# Side-chain changes in a minibinder against a DUF7674 family protein

The target was a DUF7674 family protein from Gammaproteobacteria.

Target sequence: MIVNENCMKLILNKVPEFELAWQAHLEFWGDEKAGLSNDLSEFASYLVDNIETLSIDKRQDIFLFIETCLNEGDESVKDAVATCLLENLLNAVSEGRVDSKLFVNLLGQESKKFCKSWDEFTGVKTPGL

Starting binder sequence: SDAFKALALRMKKEEIEELKKAMSPESVKAFEEKVKKVFEEVLALDVEEAEEGRTPEDIKIYMILLGLDKVIDEAKAEIAKEKAEKKKLGLN

Predicted complex (target, then binder):
């Protein structure tokens, strides 16, 4: 089970390249706990900034992990991954900050279902969906 | 569905409440006023149903979420700038 306490550890194991940004994030919060929402928002920001330079294998690993969170995470993890991570990625696409072609074919079934529902809600179509 | 709207708003509010913990009391007050202003300005808009079956409420909620994202980003940038300035002056 993926839970609040292990979600970010699992991400860092799969994406060691995120470690530098993660340490800056920890320094920003100091003695305060950021919470999973802010933690995942930081990872979403990292992906937006770096997805073009990540290998296809790394992108596949990331989006498989996202799908695993949506299927096997507790409710807190599922909620945070759907909004603080996927929603943020889709908003970045609509703002022209990332090309959705880099990940739309890597979305699992639950990820794709959320993204399509989000596009319907916003009225903004994500290319490739 | 209506569940996605409630979820998105709840998660954004949680992000905001946690971010306040990283602020001085004066910064919290200013931040809260900016958050309140996003809601007030969007809720005051006269939004007609535009197309594709989206309700005025759906449009307003999305506008609120986008507005809150901007306020959060600005606040994080300001906090980071303040911390960098303290470090530059040797204040630990």
């Amino acid at each position: 089970m993926i839970v609040n306490e292990n979600c970010m550890k699992l991400i860092l194991n799969k994406v060691p390249e995120f470690e530098l940004a993660w340490q800056a994030h920890l320094e920003f919060w100091g003695d305060e706990k950021a919470g999973l929402s802010n933690d995942l928002s930081e990872f979403a920001s990292y992906l937006v900034d770096n997805i073009e330079t990540l290998s296809i294998d790394k992108r596949q690993d990331i989006f498989l992990f996202i799908e695993t969170c949506l299927n096997e995470g507790d409710e807190s993890v599922k909620d945070a991954v759907a909004t603080c991570l996927l929603e943020n990625l889709l908003n970045a696409v609509s703002e022209g900050r990332v090309d959705s072609k880099l990940f739309v074919n890597l979305l699992g079934q639950e990820s794709k279902k959320f993204c399509k529902s989000w596009d319907e809600f916003t009225g903004v179509k994500t290319p490739g969906l | 569905s209506d569940a996605f709207k409630a979820l998105a708003l709840r998660m954004k509010k949680e992000e905001i409440e946690e971010l306040k913990k990283a602020m001085s009391p004066e910064s919290v007050k200013a931040f809260e006023e900016k958050v309140k202003k996003v809601f007030e300005e969007v809720l005051a808009l006269d939004v007609e149903e535009a197309e594709e079956g989206r309700t005025p409420e759906d449009i307003k909620i999305y506008m609120i979420l986008l507005g809150l994202d901007k306020v959060i980003d600005e606040a994080k940038a300001e906090i980071a700038k303040e911390k960098a300035e303290k470090k530059k002056l040797g204040l630990n």

However plausible they look, all structures and binding effects here were computed rather than measured.

## 1. Ile61Val and Lys83Gly

The Ile61Val/Lys83Gly variant was built from the starting design, the initial reference, and was predicted to be a far weaker binder. In the binder's third helix, Ile61 had rested against target Phe121, and Lys83 had hydrogen-bonded to the backbone of target Phe28. The variant could not be placed reliably on the target. Valine shortens a hydrophobic side chain and glycine tends to loosen a helix, so either could have contributed.

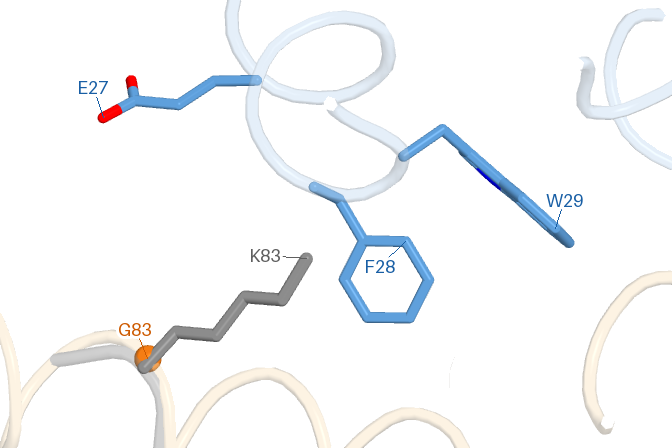
Lys83Gly laid onto the reference pose near target Glu27, Phe28 and Trp29, with the old side chain gray, the new one orange and target residues blue. These views use one predicted model apiece and draw its polar contacts as dashes; the description keeps to bonds found in a majority of the models.

## 2. Leu19Phe

With Leu19Phe in place, predicted binding was far worse than for the reference. Leu19, in the binder's first helix, had nestled against target Phe28 and Trp29, and no convincing complex emerged after the change. Phenylalanine is also hydrophobic, so the likely trouble was fitting its larger, rigid ring.

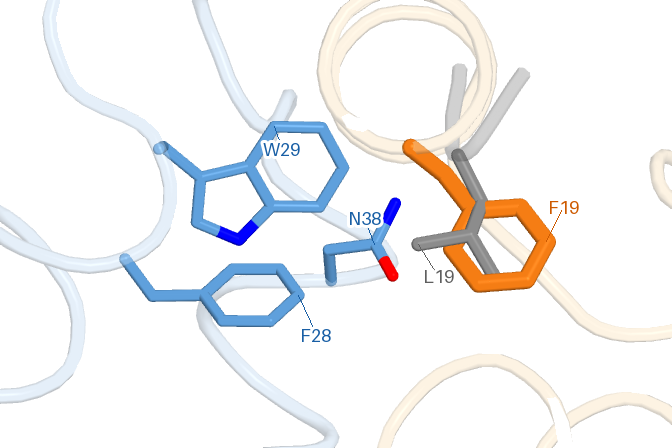
Leu19Phe overlaid on the reference pose beside target Phe28, Trp29 and Asn38.

## 3. Asp58Met

Asp58Met appeared to lower the predicted affinity. The binder's third-helix aspartate had touched target Phe121, and with methionine the binding mode became uncertain. Methionine often suits an aromatic neighbor, but this position may have needed something short or charged.

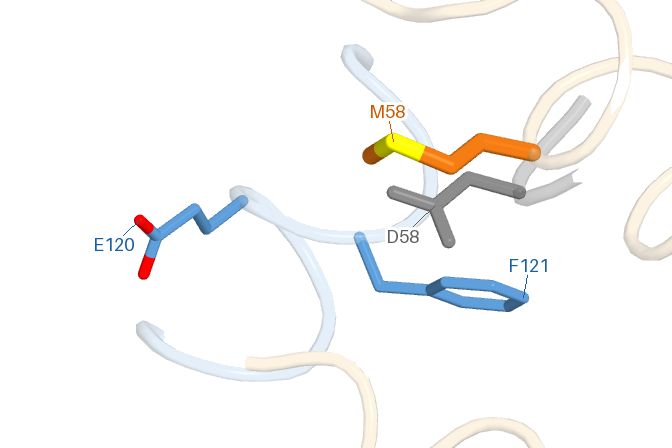
Asp58Met near target Glu120 and Phe121.

## 4. Leu65Arg

Made from the same reference, the Leu65Arg variant was modelled as a much weaker binder. Leu65, in the binder's third helix, had only grazed target Glu87, Trp118 and Phe121, yet its replacement left no dependable docking. Arginine could in principle pair with that glutamate, but a long, charged side chain probably fitted poorly beside the rings.

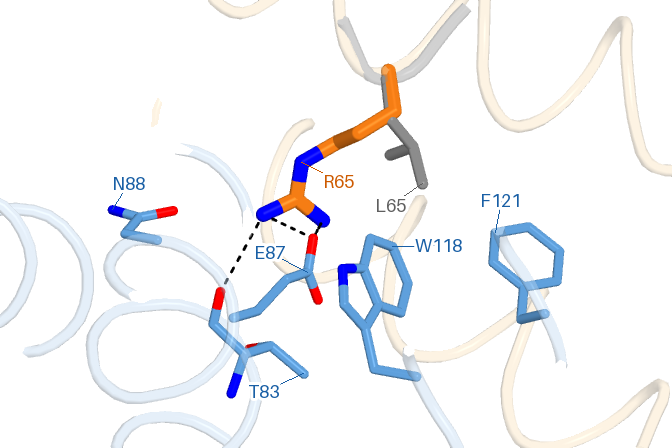
Leu65Arg among target Thr83, Glu87, Asn88, Trp118 and Phe121.

## 5. Tyr62Phe

With Tyr62Phe, the binder was predicted to engage the target less well than the reference did. Both rings at this third-helix position lay against target Phe121 and Thr122. The result suggested a role for the hydroxyl, though the contacts did not explain it.

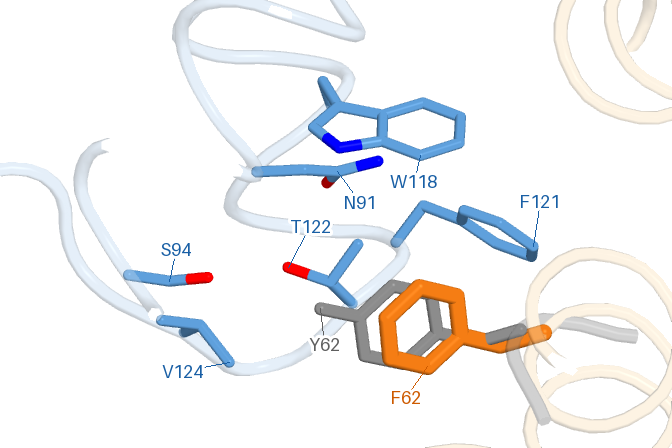
Tyr62Phe with target Asn91, Trp118, Phe121 and Thr122.

## 6. Asp58Gln

Asp58Gln seemed to leave the computed affinity lower. Glutamine kept the contact with target Phe121, while binder Glu18 and Tyr62 picked up contacts with target Trp29 and Trp118, respectively. Those additions did not account for a decline. Like methionine, glutamine is longer than aspartate and uncharged, and either difference may have mattered.

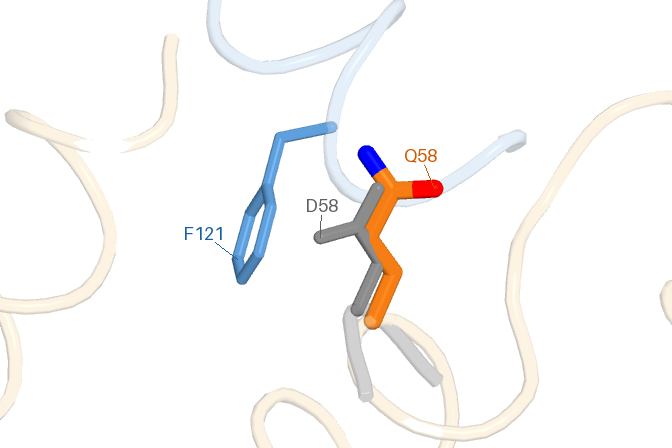
Asp58Gln beside target Phe121.

## 7. Ile61Leu

The Ile61Leu variant, again built from the starting design, was predicted to be the stronger binder and became the reference. Leucine kept the third helix in touch with target Phe121, and neighboring binder Tyr62 now reached target Trp118. Leucine branches farther from the backbone than isoleucine or valine and suits helices better, which may have helped this segment settle against the rings.

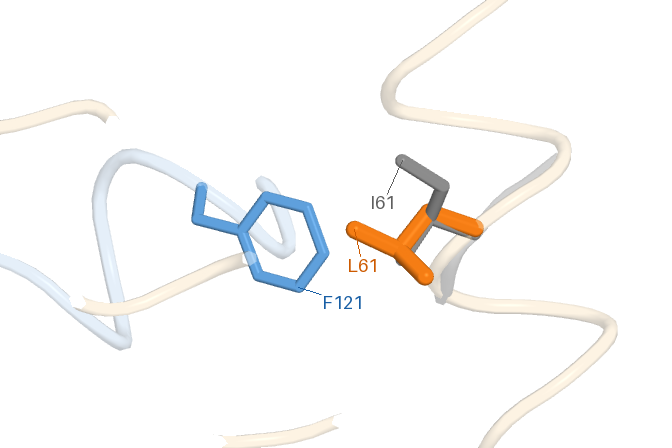
Ile61Leu beside target Phe121.

## 8. Lys13Phe and Ala22Pro

With Lys13Phe and Ala22Pro added, modelled binding fell far below that of the new reference. In the binder's first helix, Lys13 had made no lasting target contact, whereas Ala22 had touched target Trp29. The variant had no trustworthy bound arrangement. Proline lacks the backbone hydrogen that helices rely on and was the natural suspect, but neither change was tried alone.

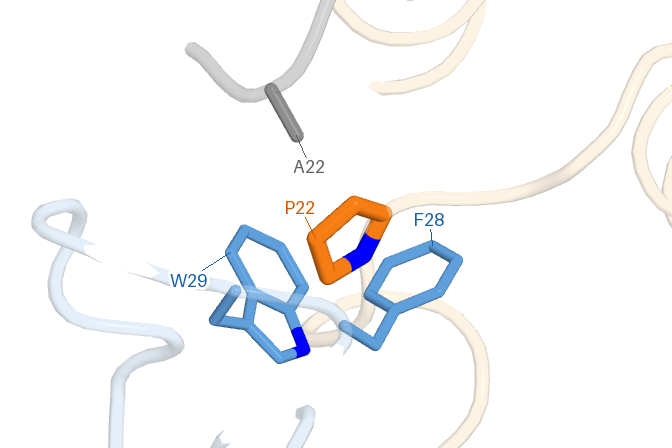
Ala22Pro superimposed on the reference pose near target Phe28 and Trp29.

## 9. Tyr62Gln and Leu65Tyr

Together, Tyr62Gln and Leu65Tyr appeared to cut the predicted affinity sharply. Binder Tyr62 had covered target Trp118, Phe121 and Thr122, and binder Leu65, a turn along the helix, had also met that phenylalanine. The variant's position on the target was unresolved. Removing a ring at one site and adding one at the other may have spoiled the hydrophobic fit, though their effects could not be separated.

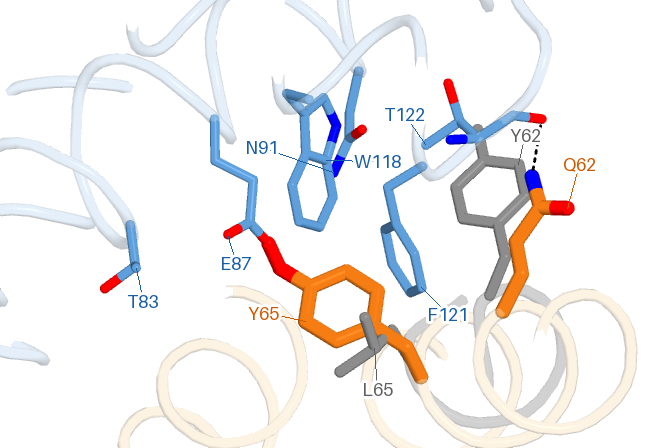
Tyr62Gln and Leu65Tyr around target Glu87, Asn91, Trp118, Phe121 and Thr122.

## 10. Val28Lys

The Val28Lys variant was predicted to bind neither more nor less strongly than the reference and was not kept. In the binder's second helix, neither valine nor lysine made a persistent target contact, which probably explained the tolerance. Binder Glu15 gained a contact with target Ser37, without evident benefit.

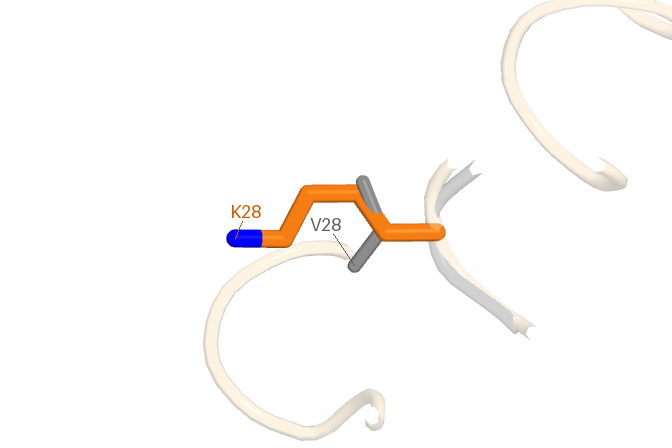
Val28Lys on the binder, with no target residue close enough to draw.

## 11. Ile79Glu

With Ile79Glu in place, the target was expected to be held far less well than by the reference. Ile79, in the binder's third helix, had leaned on target Phe28, and the glutamate version gave no credible complex. A carboxylate is costly to remove from water and was presumably a poor partner for that ring.

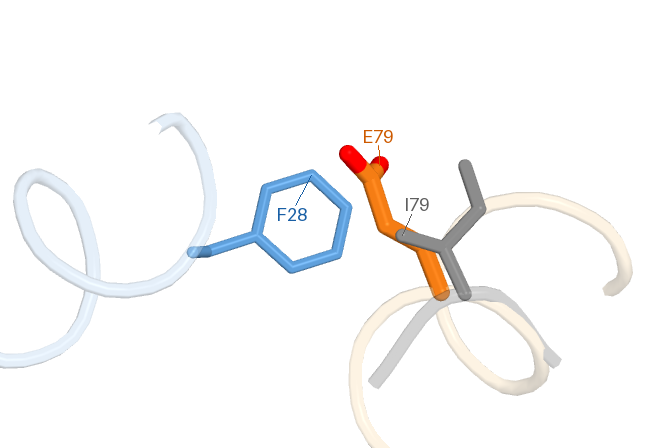
Ile79Glu laid onto the reference pose next to target Phe28.

## 12. Glu15Arg

Glu15Arg seemed to leave the predicted affinity much higher, and it joined Ile61Leu in the reference. The glutamate in the binder's first helix had hydrogen-bonded to target Ser41. Arginine also bonded there, lay along target Ser37 and Asn38, and added a hydrogen bond to the latter.

Elsewhere, binder Lys12 formed a salt bridge with target Glu87, binder Glu18 met target Trp29, and binder Tyr62 hydrogen-bonded to target Asn91. Since this target face carried several acidic residues, shedding a negative charge while improving packing was a plausible explanation.

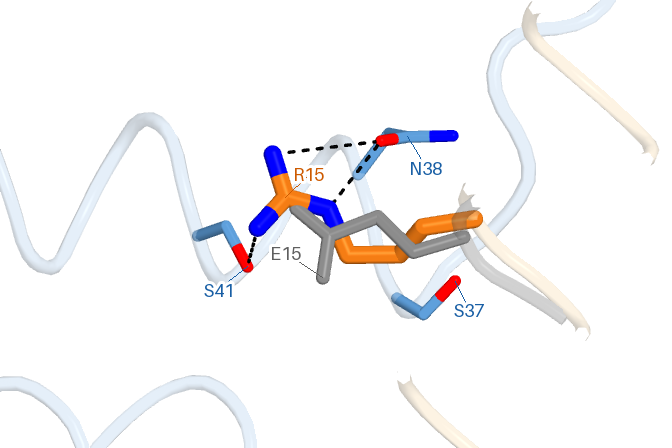
Glu15Arg with target Ser37, Asn38 and Ser41.

## 13. Lys83Leu

Built from the updated reference, the Lys83Leu variant was computed to bind about equally well and was set aside. The binder's third helix traded a hydrogen bond to the backbone of target Phe28 for packing against the same residue. Either the trade was even or neither interaction counted for much.

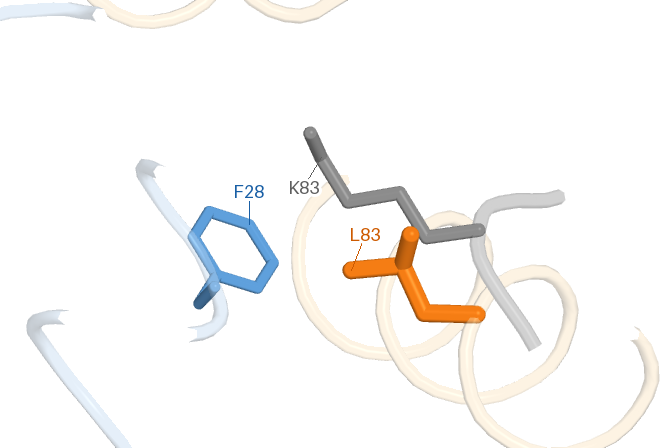
Lys83Leu near target Phe28.

## 14. Ala80Leu

With Ala80Leu, the binder engaged the target about as well as the reference in the predictions, so alanine stayed. Both side chains touched target Phe28 from the third helix. There was apparently room for leucine, but its extra carbons found no new partner.

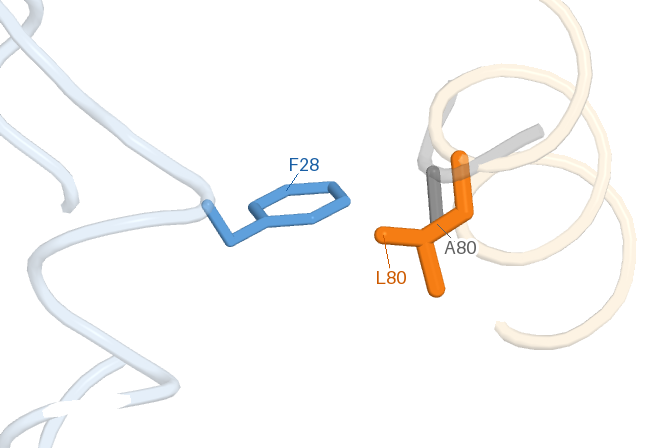
Ala80Leu next to target Phe28.

## 15. Ala8Phe and Arg15Gln

Ala8Phe with Arg15Gln appeared to reduce the modelled affinity. In the binder's first helix, Ala8 had touched target Trp118, and phenylalanine also reached target Thr83, Phe114 and Phe121. Binder Gln15 preserved arginine's packing and hydrogen bonds. However, binder Phe4 lost target Trp118 and Phe121, and binder Met11 lost target Cys84. The new ring may have displaced its neighbors, although a cost from the glutamine could not be excluded.

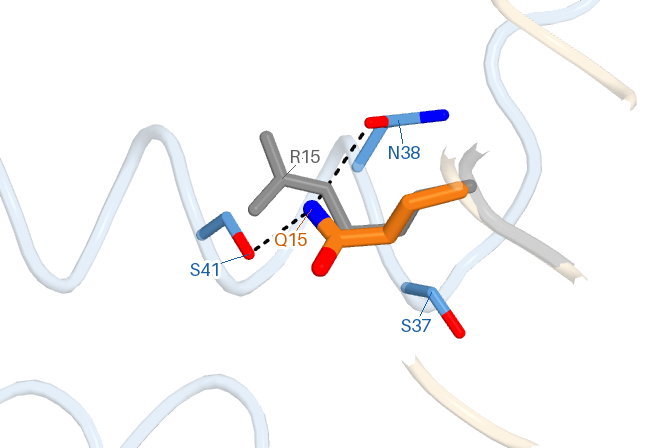
Arg15Gln alongside target Ser37, Asn38 and Ser41.

## 16. Arg15Ile

The Arg15Ile variant was predicted to be about as strong a binder as the reference, which kept its arginine. Isoleucine still lay against target Ser37 and Asn38 but could not form side-chain hydrogen bonds. The bond from binder Tyr62 to target Asn91 also disappeared, as did the salt bridge from binder Lys76 to target Glu42. This suggested that arginine's advantage over glutamate owed more to packing or removal of the acid than to those polar links.

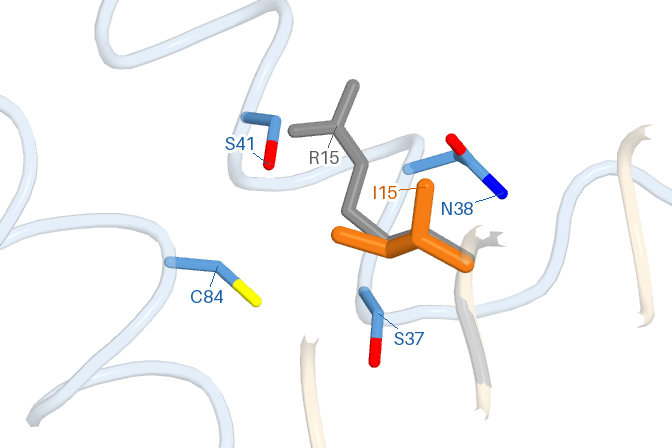
Arg15Ile near target Ser37, Asn38, Ser41 and Cys84.

## 17. Asp58Met on the current reference

With Asp58Met placed alongside Ile61Leu and Glu15Arg, predicted binding was worse than for the reference. This time methionine could be modelled touching target Phe121, as aspartate had, while binder Tyr62 lost its hydrogen bond to target Asn91. Arg15Ile had lost that bond without penalty, so it was an incomplete explanation. A preference for aspartate's size or charge fitted every variant at this position.

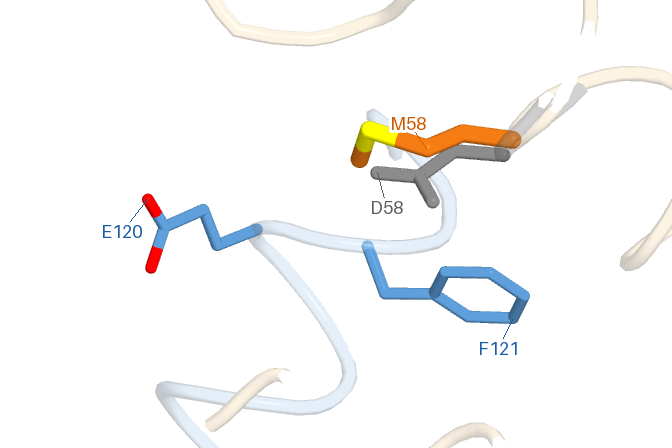
Asp58Met beside target Glu120 and Phe121.

## 18. Arg54Val

Arg54Val seemed to leave the computed affinity where it was and was not carried forward. From a binder loop, Arg54 had hydrogen-bonded to the backbone of target Phe121 and Thr122 and rested on the threonine. Valine merely brushed the target from Glu120 to Gly123. Hydrogen bonds from a flexible loop compete with water and may have contributed little.

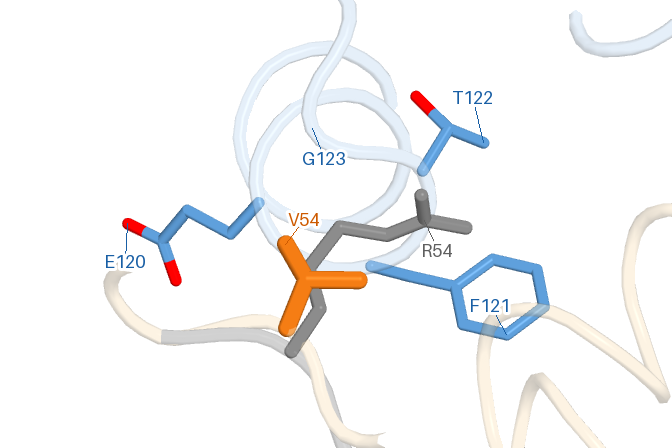
Arg54Val by target Glu120, Phe121, Thr122 and Gly123.

## 19. Glu18Gln and Ala22Leu

The Glu18Gln/Ala22Leu variant was predicted to bind more strongly than the reference and replaced it. In the binder's first helix, Gln18 kept glutamate's contact with target Trp29 and added a hydrogen bond to the backbone of target Lys33. Binder Ala22 had only skimmed target Trp29 and Glu32, whereas leucine packed against both and against target Phe28. Binder Lys21 gained a contact with target Glu32, and binder Met11 lost one with target Thr83.

An amide can donate a hydrogen bond where a carboxylate cannot, and leucine covers more aromatic surface than alanine. Either change, or both, could have supplied the gain.

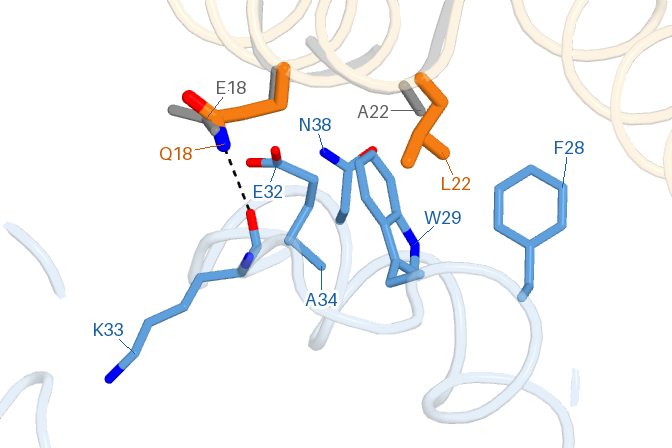
Glu18Gln and Ala22Leu with target Phe28, Trp29, Glu32 and Lys33.

## What this target wants from a binder

The best design overall carried Glu15Arg, Glu18Gln, Ala22Leu and Ile61Leu. It was predicted to bind far better than the start, with a confidently modelled interface.

Final binder sequence: SDAFKALALRMKKERIEQLKKLMSPESVKAFEEKVKKVFEEVLALDVEEAEEGRTPEDIKLYMILLGLDKVIDEAKAEIAKEKAEKKKLGLN

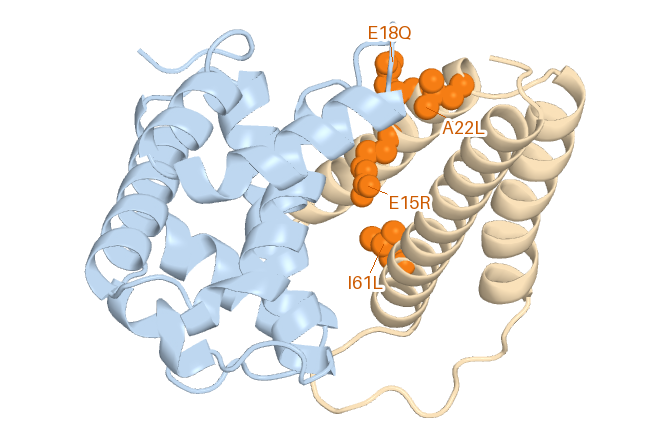
The whole final complex, with the target pale blue, the binder pale orange and side chains that differ from the start as orange spheres.

The predictions favored well-fitted hydrophobic side chains from the binder's first and third helices over two aromatic patches. Around target Phe28 and Trp29, that meant binder Leu19 and Ile79, plus Leu22 paired with Gln18. Around target Trp118 and Phe121, it meant binder Leu61, Leu65 and Tyr62 with its hydroxyl, alongside the short, acidic Asp58. Binder Phe4 and the small Ala8 also lined this patch, though neither was varied alone.

Near target Ser37 and Asn38, the predictions favored arginine or isoleucine over glutamate at binder position 15. Binder Arg10, Lys12 and Lys76 paired with target Asp79, Glu87 and Glu42, respectively, but their value was not tested directly. Binder positions 28, 54, 80 and 83 each tolerated the substitution tried there alone.

On the binder, the predictions argued against phenylalanine at 19, arginine at 65, glutamate at 79, loss of the hydroxyl at 62 and longer neutral side chains at 58. They also disfavored the paired changes that put glycine or proline into a contacting helix, or a new ring at position 8 or 65.